Engineer: The target is Drosophila acylphosphatase: MGIPDIRLLVTLDFEVYGHVQGLNLTKDTRDRCTKAGITGWVKNSKQGTIVGKMQGPKEEVDKMITWLSTEGSPGCQIDRCEVRNQGNLSRLDYKDFAIRF

The starting nanobody, numbered sequentially: QVQLVESGGGSVQAGGSLRLSCAASGSIVSKLNLGWYRQAPGKQRELVAAIIANGLPYYADFVKGRFTISRDNAKNTVYLQMNSLKPEDTAVYYCKASYGRRRNPGSGDVYWGQGTQVTVSS

Backbone model:
Amino acid sequence: MGIPDIRLLVTLDFEVYGHVQGLNLTKDTRDRCTKAGITGWVKNSKQGTIVGKMQGPKEEVDKMITWLSTEGSPGCQIDRCEVRNQGNLSRLDYKDFAIRF
Amino acid sequence: QVQLVESGGGSVQAGGSLRLSCAASGSIVSKLNLGWYRQAPGKQRELVAAIIANGLPYYADFVKGRFTISRDNAKNTVYLQMNSLKPEDTAVYYCKASYGRRRNPGSGDVYWGQGTQVTVSS
């Protein structure tokens, strides 16, 4: 049965390509990450992508990357989601998940 | 360059089953984000199901529970098991691949197969 919850914390940078701006993707990403206990930030890039950083339990971060790689917010057409600088953490560097401008 | 070949489409009665295959070459499927999309006449192409390189399977709400995506690394193939088919599932089904991590220059491309027709009769 259960082992004490020693959750693996991960960090990564992400960039989402496609028709992804102007469709509430940053708001939905913030809302989903907040509910999942993921901290970090997301913003629209000048290149027309969505970029950001996620830190949190590995299981929840994996679910977010799957969503960003496939469906995203209503109306989005996701081409791909690139993940960079993935690693483990002993503690979170952020207190919440915020939209940056 | 990644190439994708779909197969397994055909005609079935409502309530029937089909298994679609997407055979990949030019890369190992375990390194790819792979998904199934469909397009009915006069509609936009829509996500059906996907499996990312390191992640869980993902299903669109309208097909969750009826379809199962899976990966066979030995055959370098991704499958879509389609059960309880409905006439509204009639469409051309496409396999899509992309890389989830940076590789070499140009590795950011998106690859599509030719499509396989699925027709579900009442």

Analyst: All structures and binding effects here are predicted, not measured.

Engineer: The first trial makes binder mutations K96N and G100F. Does predicted binding improve?

Analyst: No, it declines. In CDR3, Lys96 hydrogen-bonds to the backbone of target Ile78 and Asp79, while Gly100 pairs backbone to backbone with target Val83. The variant has no reliable pose. Asparagine may be too short, or phenylalanine too bulky.

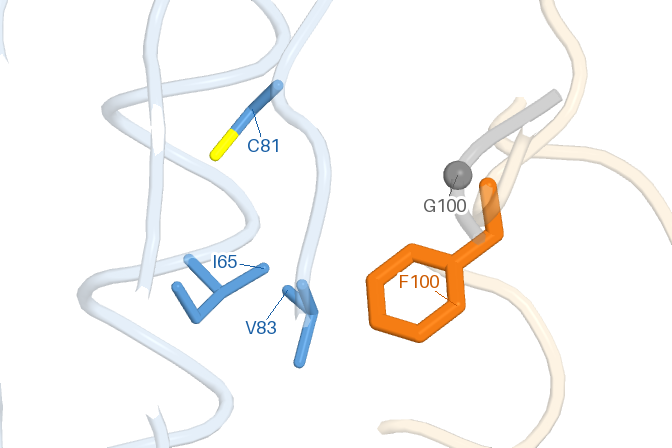
G100F near target Ile65, Cys81 and Val83, with the old side chain gray, the new one orange and target residues blue. The close-ups each come from a single predicted structure, whose polar contacts are dashed; the text counts only contacts that most of the models share.

Engineer: Should S98L with G100Y be considered a gain-of-binding variant?

Analyst: No, it is predicted to lose binding. Binder Ser98 only grazes target Asp79 and Arg80, and Gly100 lies against the target's strand. No convincing pose remains, perhaps because larger side chains crowd that backbone pairing.

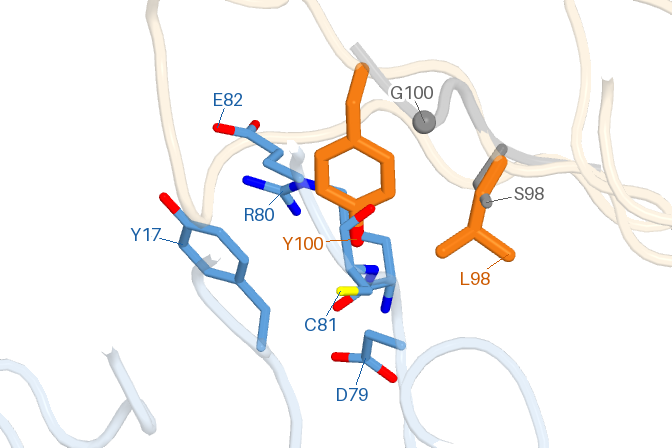
G100Y and S98L overlaid on the earlier pose, near target Asp79, Arg80 and Cys81.

Engineer: Would you expect Y58R with S98G to loosen the hold?

Analyst: Yes, the modelled hold loosens, and the placement becomes uncertain. Tyr58 in CDR2 rests against target Thr66, Trp67 and Glu71 and hydrogen-bonds to that glutamate. Arginine offers a complementary charge but no aromatic ring, while glycine at 98 may make CDR3 floppier.

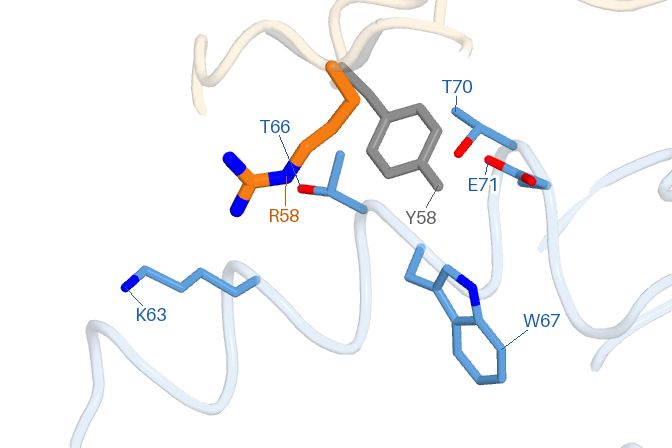
Y58R overlaid on the earlier pose, near target Thr66, Trp67 and Glu71.

Engineer: Would G100Y with G108F strengthen the grip?

Analyst: No, the predicted grip weakens, with no dependable pose. Both CDR3 glycines bond through their backbones, Gly100 to target Val83 and Gly108 to target Arg80. Aromatic rings could obstruct those close approaches.

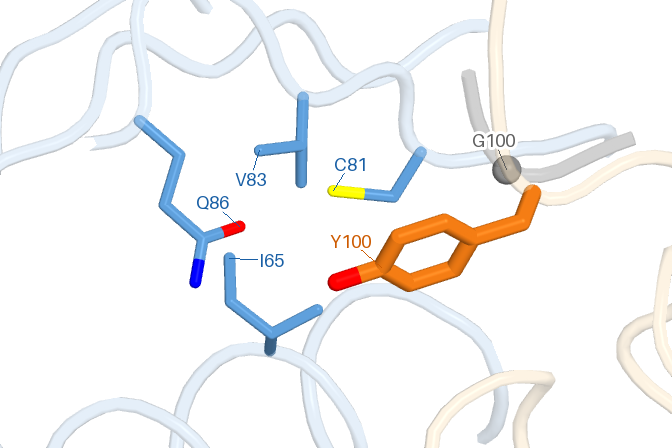
G100Y near target Ile65, Cys81 and Val83.

Engineer: Choose one label for L56N, Y58W and R103V together: beneficial, detrimental or neutral.

Analyst: Detrimental, by prediction. Binder Leu56 leans on target Lys63, Tyr58 lies on the same helix, and Arg103 has no stable contact. The variant cannot be placed reliably. Losing leucine's nonpolar surface is one possible cause among the three mutations.

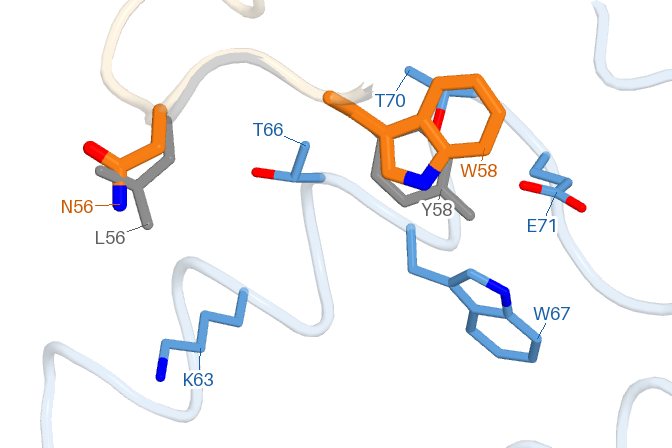
Y58W and L56N overlaid on the earlier pose, near target Lys63, Thr66 and Glu71.

Engineer: Does L34T with R103V hurt binding?

Analyst: No, it helps greatly in the prediction and becomes the running best. Neither position, in CDR1 and CDR3 respectively, touches the target steadily before or after. CDR2 contacts shift: Ile52 gains target Ser69 but loses Ile65, Leu56 gains target Thr66, Tyr58 loses it, and Ala50 leaves target Thr70. These exchanges don't explain so large a gain.

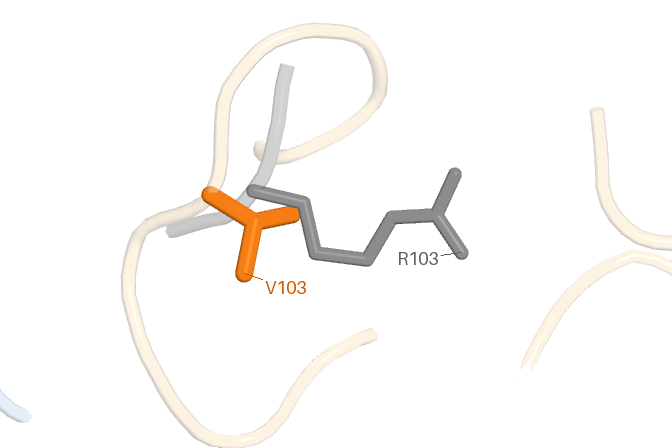
R103V, with no target residue close enough to draw.

Engineer: Against the new running best, does L56T with R102N improve binding?

Analyst: No, predicted binding falls sharply, leaving no credible pose. Binder Leu56 sits against target Asp62, Lys63 and Thr66. Binder Arg102 forms a salt bridge with target Glu82 and lies against Arg84 despite their like charges. The shorter replacements probably sacrifice both helix packing and the charge pair.

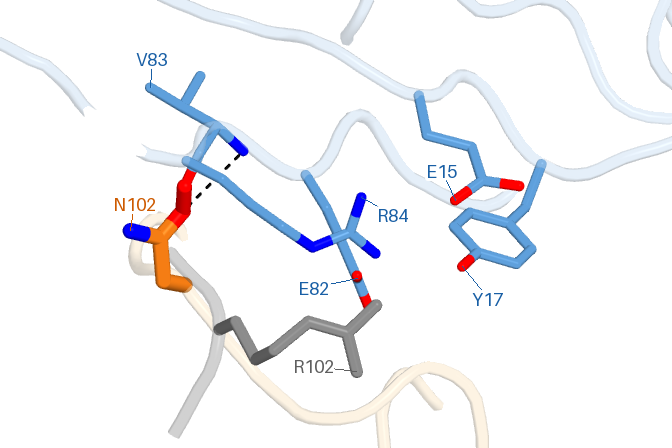
R102N near target Glu82, Val83 and Arg84.

Engineer: Is K31D with A53S a gain-of-binding variant?

Analyst: Yes, it gains predicted binding, and both mutations join the running best. Neither CDR1 position 31 nor CDR2 position 53 has a lasting target contact in either form. Overall charge or loop shape might matter, but the contacts give no explanation.

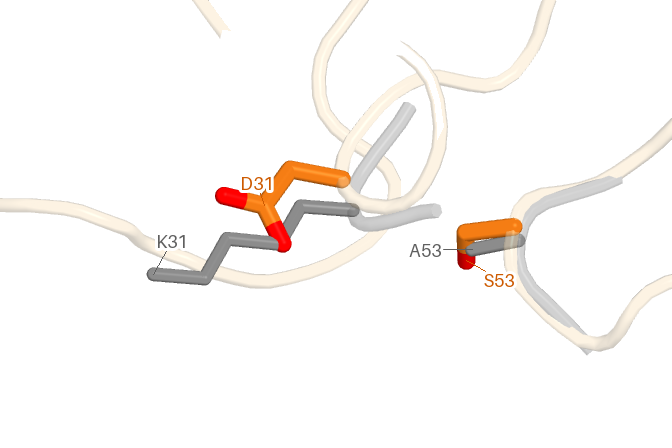
K31D and A53S, with no target residue close enough to draw.

Engineer: Would you expect L56N with G100S to loosen the hold?

Analyst: Yes, the computed hold loosens. Binder Leu56 packs against target Asp62 and Lys63, whereas asparagine only brushes them and Thr66. Binder Ser100 keeps the backbone bond to target Val83. The lost packing is the visible cost, though either mutation could contribute.

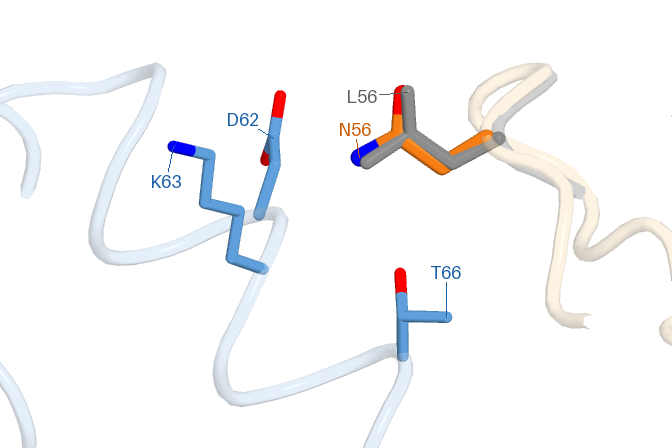
L56N near target Asp62, Lys63 and Thr66.

Engineer: Would P57T, Y58W and G100S strengthen the grip?

Analyst: No, predicted binding stays roughly where it was, so the running best stands. Binder residue 57 skims target Thr66 either way, and Ser100 preserves the strand pairing. Trp58 covers target Thr70 and Glu71 as tyrosine does, adding a hydrogen bond to Glu71 that tyrosine lacks in the running best, without net benefit.

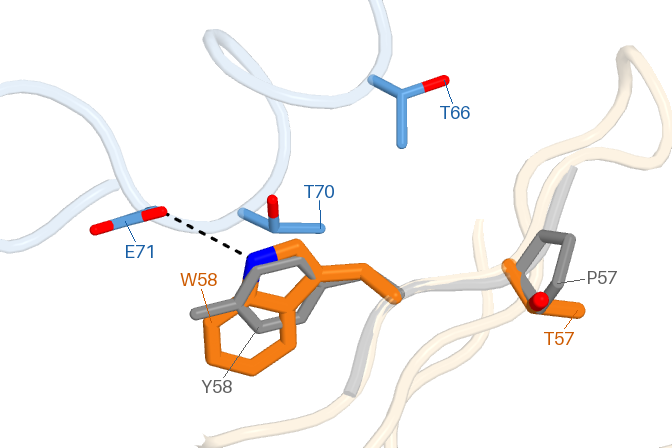
Y58W and P57T near target Thr66, Thr70 and Glu71.

Engineer: Which label fits N33S, G100V and R101Y: beneficial, detrimental or neutral?

Analyst: Strongly detrimental in the prediction, with no trustworthy pose. Asn33 in CDR1 lightly touches target Ser69 and Cys81, Gly100 pairs with target Val83, and Arg101 hydrogen-bonds to target Gln86. Branched valine may crowd the pairing, and tyrosine may not replace arginine's bond.

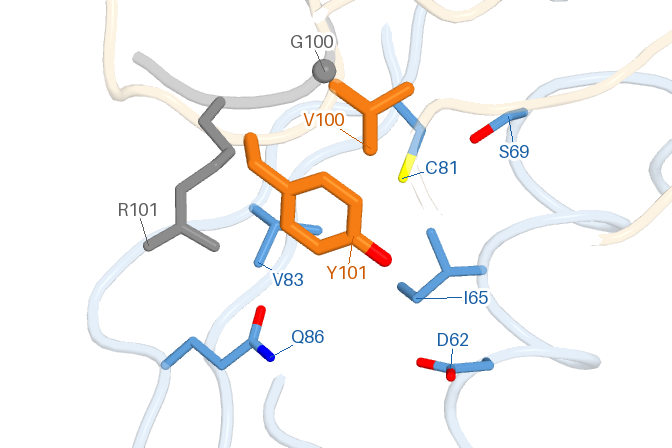
G100V and R101Y near target Cys81, Val83 and Gln86.

Engineer: Do N33T, I52L and P57S hurt binding?

Analyst: Yes, they hurt predicted binding badly. Binder residue 33 loses its faint contacts, and residue 57 still grazes target Thr66. Binder Leu52 reaches target Ile65, Thr66 and Ser69, where isoleucine packs only against Thr66. The contacts don't account for the drop, and touching more residues need not mean fitting better.

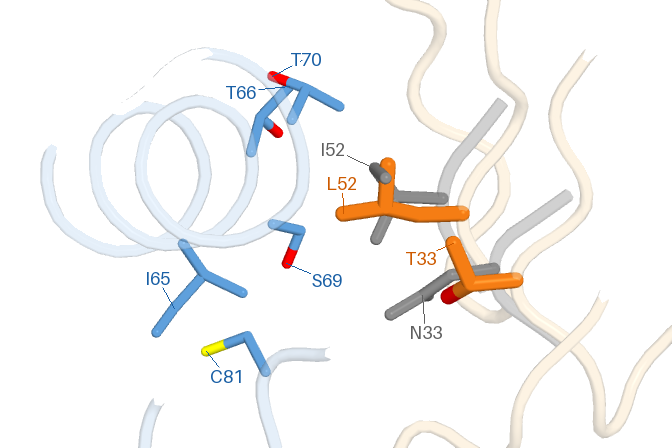
I52L and N33T near target Ile65, Thr66 and Ser69.

Engineer: Do Y58W and G100S alone improve on the running best?

Analyst: No, predicted binding declines. Binder Trp58 keeps tyrosine's packing against target Thr70 and Glu71, this time without a hydrogen bond, and Ser100 still pairs with target Val83. The contacts leave the loss unexplained.

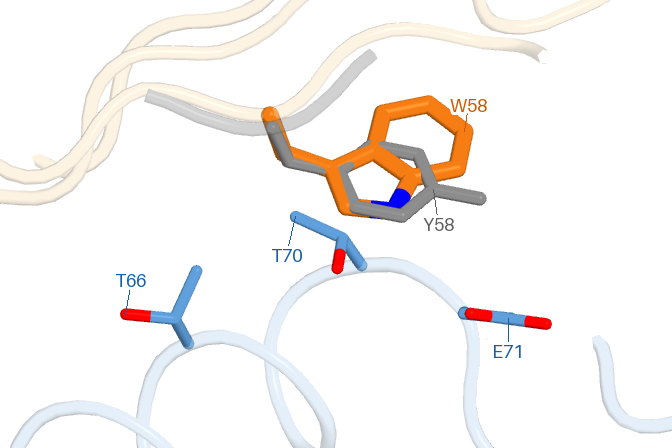
Y58W near target Thr66, Thr70 and Glu71.

Engineer: Should Y58W, G100S and G108P count as a gain-of-binding variant?

Analyst: Yes, it gains predicted binding, and all three enter the running best. Binder Trp58 keeps the helix packing and hydrogen-bonds to target Glu71, while Ser100 holds target Val83. Pro108 gives up glycine's backbone bond to target Arg80, but binder Arg101 now makes one. Binder Ser98 gains a bond to target Asp79's backbone, although binder Asp109 nears that like-charged residue. Only G108P separates this from the previous trial, so it makes the difference in this background, perhaps by stiffening CDR3 in a favorable shape.

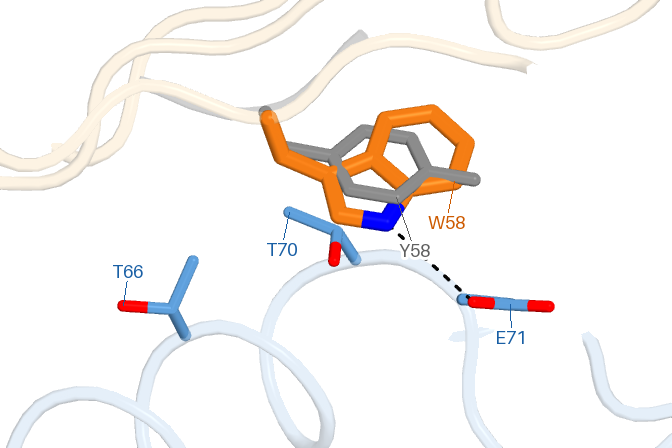
Y58W near target Thr66, Thr70 and Glu71.

Engineer: Would you expect I52F with L56S to loosen the hold?

Analyst: Yes, the modelled hold loosens greatly, and no clear pose emerges. Binder Ile52 nestles against target Ile65 and Thr66, and Leu56 against target Asp62. Phenylalanine may be too large for that spot on the helix, and serine too small to replace leucine.

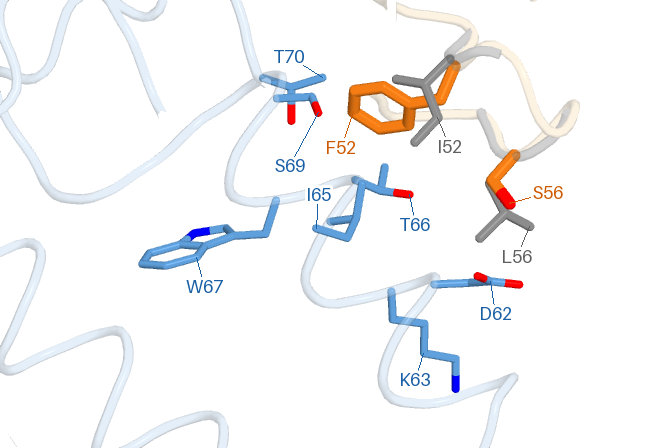
I52F and L56S overlaid on the earlier pose, near target Asp62, Ile65 and Thr66.

Engineer: Would R101K with V103I strengthen the grip?

Analyst: No, predicted binding is about level, and neither is kept. Binder residue 101 bonds to target Arg80 through its backbone, which lysine does too. Binder Ile103 packs against Arg80 where valine just brushes it, with no evident reward.

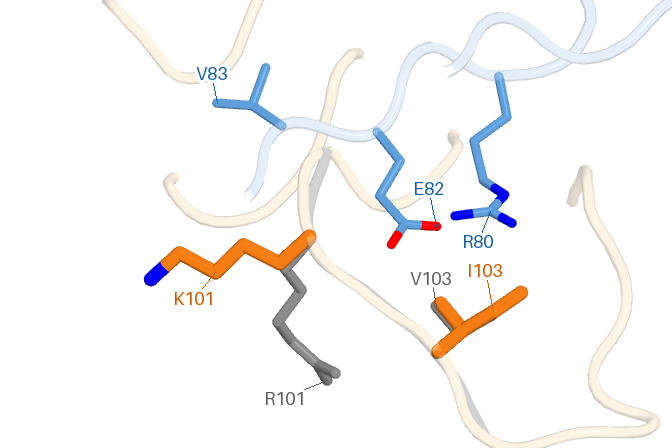
R101K and V103I near target Arg80, Glu82 and Val83.

Engineer: Is S98V with R102E beneficial, detrimental or neutral?

Analyst: Strongly detrimental, as computed, with no settled pose. Binder Ser98 bonds to target Asp79's backbone and rests on Arg80, while binder Arg102 forms its salt bridge with target Glu82. Valine lacks serine's hydroxyl, and glutamate would likely repel Glu82, even if it suits neighboring target Arg84.

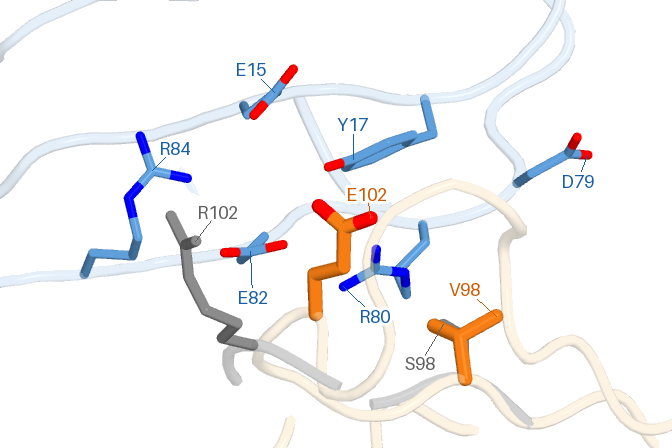
S98V and R102E overlaid on the earlier pose, near target Asp79, Arg80, Glu82 and Arg84.

Engineer: Does L56Y with W58F hurt binding?

Analyst: Yes, it hurts predicted binding. Binder Tyr56 retains leucine's contact with target Asp62. Binder Phe58 still covers target Thr70 and Glu71, but its ring cannot donate tryptophan's hydrogen bond to Glu71, which may contribute to the loss.

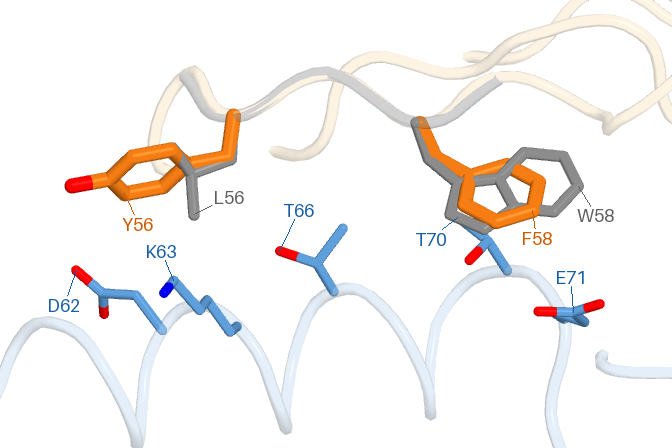
W58F and L56Y near target Asp62, Thr70 and Glu71.

Engineer: Which design is best overall?

Analyst: The one carrying K31D, L34T, A53S, Y58W, G100S, R103V and G108P. It is predicted to bind far better than the start, with a confidently modelled interface: QVQLVESGGGSVQAGGSLRLSCAASGSIVSDLNTGWYRQAPGKQRELVAAIISNGLPWYADFVKGRFTISRDNAKNTVYLQMNSLKPEDTAVYYCKASYSRRVNPGSPDVYWGQGTQVTVSS

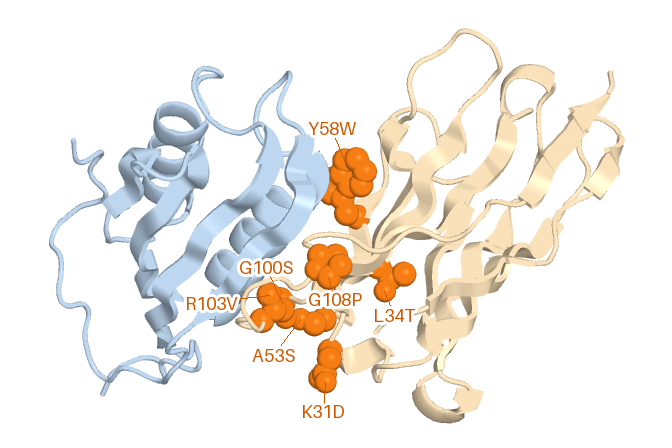
The final complex, target pale blue and binder pale orange, with side chains that differ from the start as orange spheres.

Engineer: What does this target want from a binder?

Analyst: Along the target's helix from Asp62 to Glu71, the predictions favor medium-sized aliphatic side chains at binder Ile52 and Leu56, supported by framework Leu47. Position 58 suits an aromatic hydrogen-bond donor, tyrosine or tryptophan, facing target Glu71.

Along the target's strand from Ile78 to Arg84, they favor binder Lys96 and Ser98 bonding to the backbone, small glycine or serine at 100 pairing with target Val83, and positive Arg102 meeting target Glu82. Binder position 101 accepts arginine or lysine, Asp109 forms a salt bridge with target Arg80, and Val110 rests on target Asp79. Pro108 helps alongside Trp58 and Ser100, and the other gains come from residues without steady contacts.

The predictions argue against bulky or branched residues at binder position 100, small polar ones at 56, and removing the positive charge at 102. Those mutations always come with others, so their individual costs remain inferences.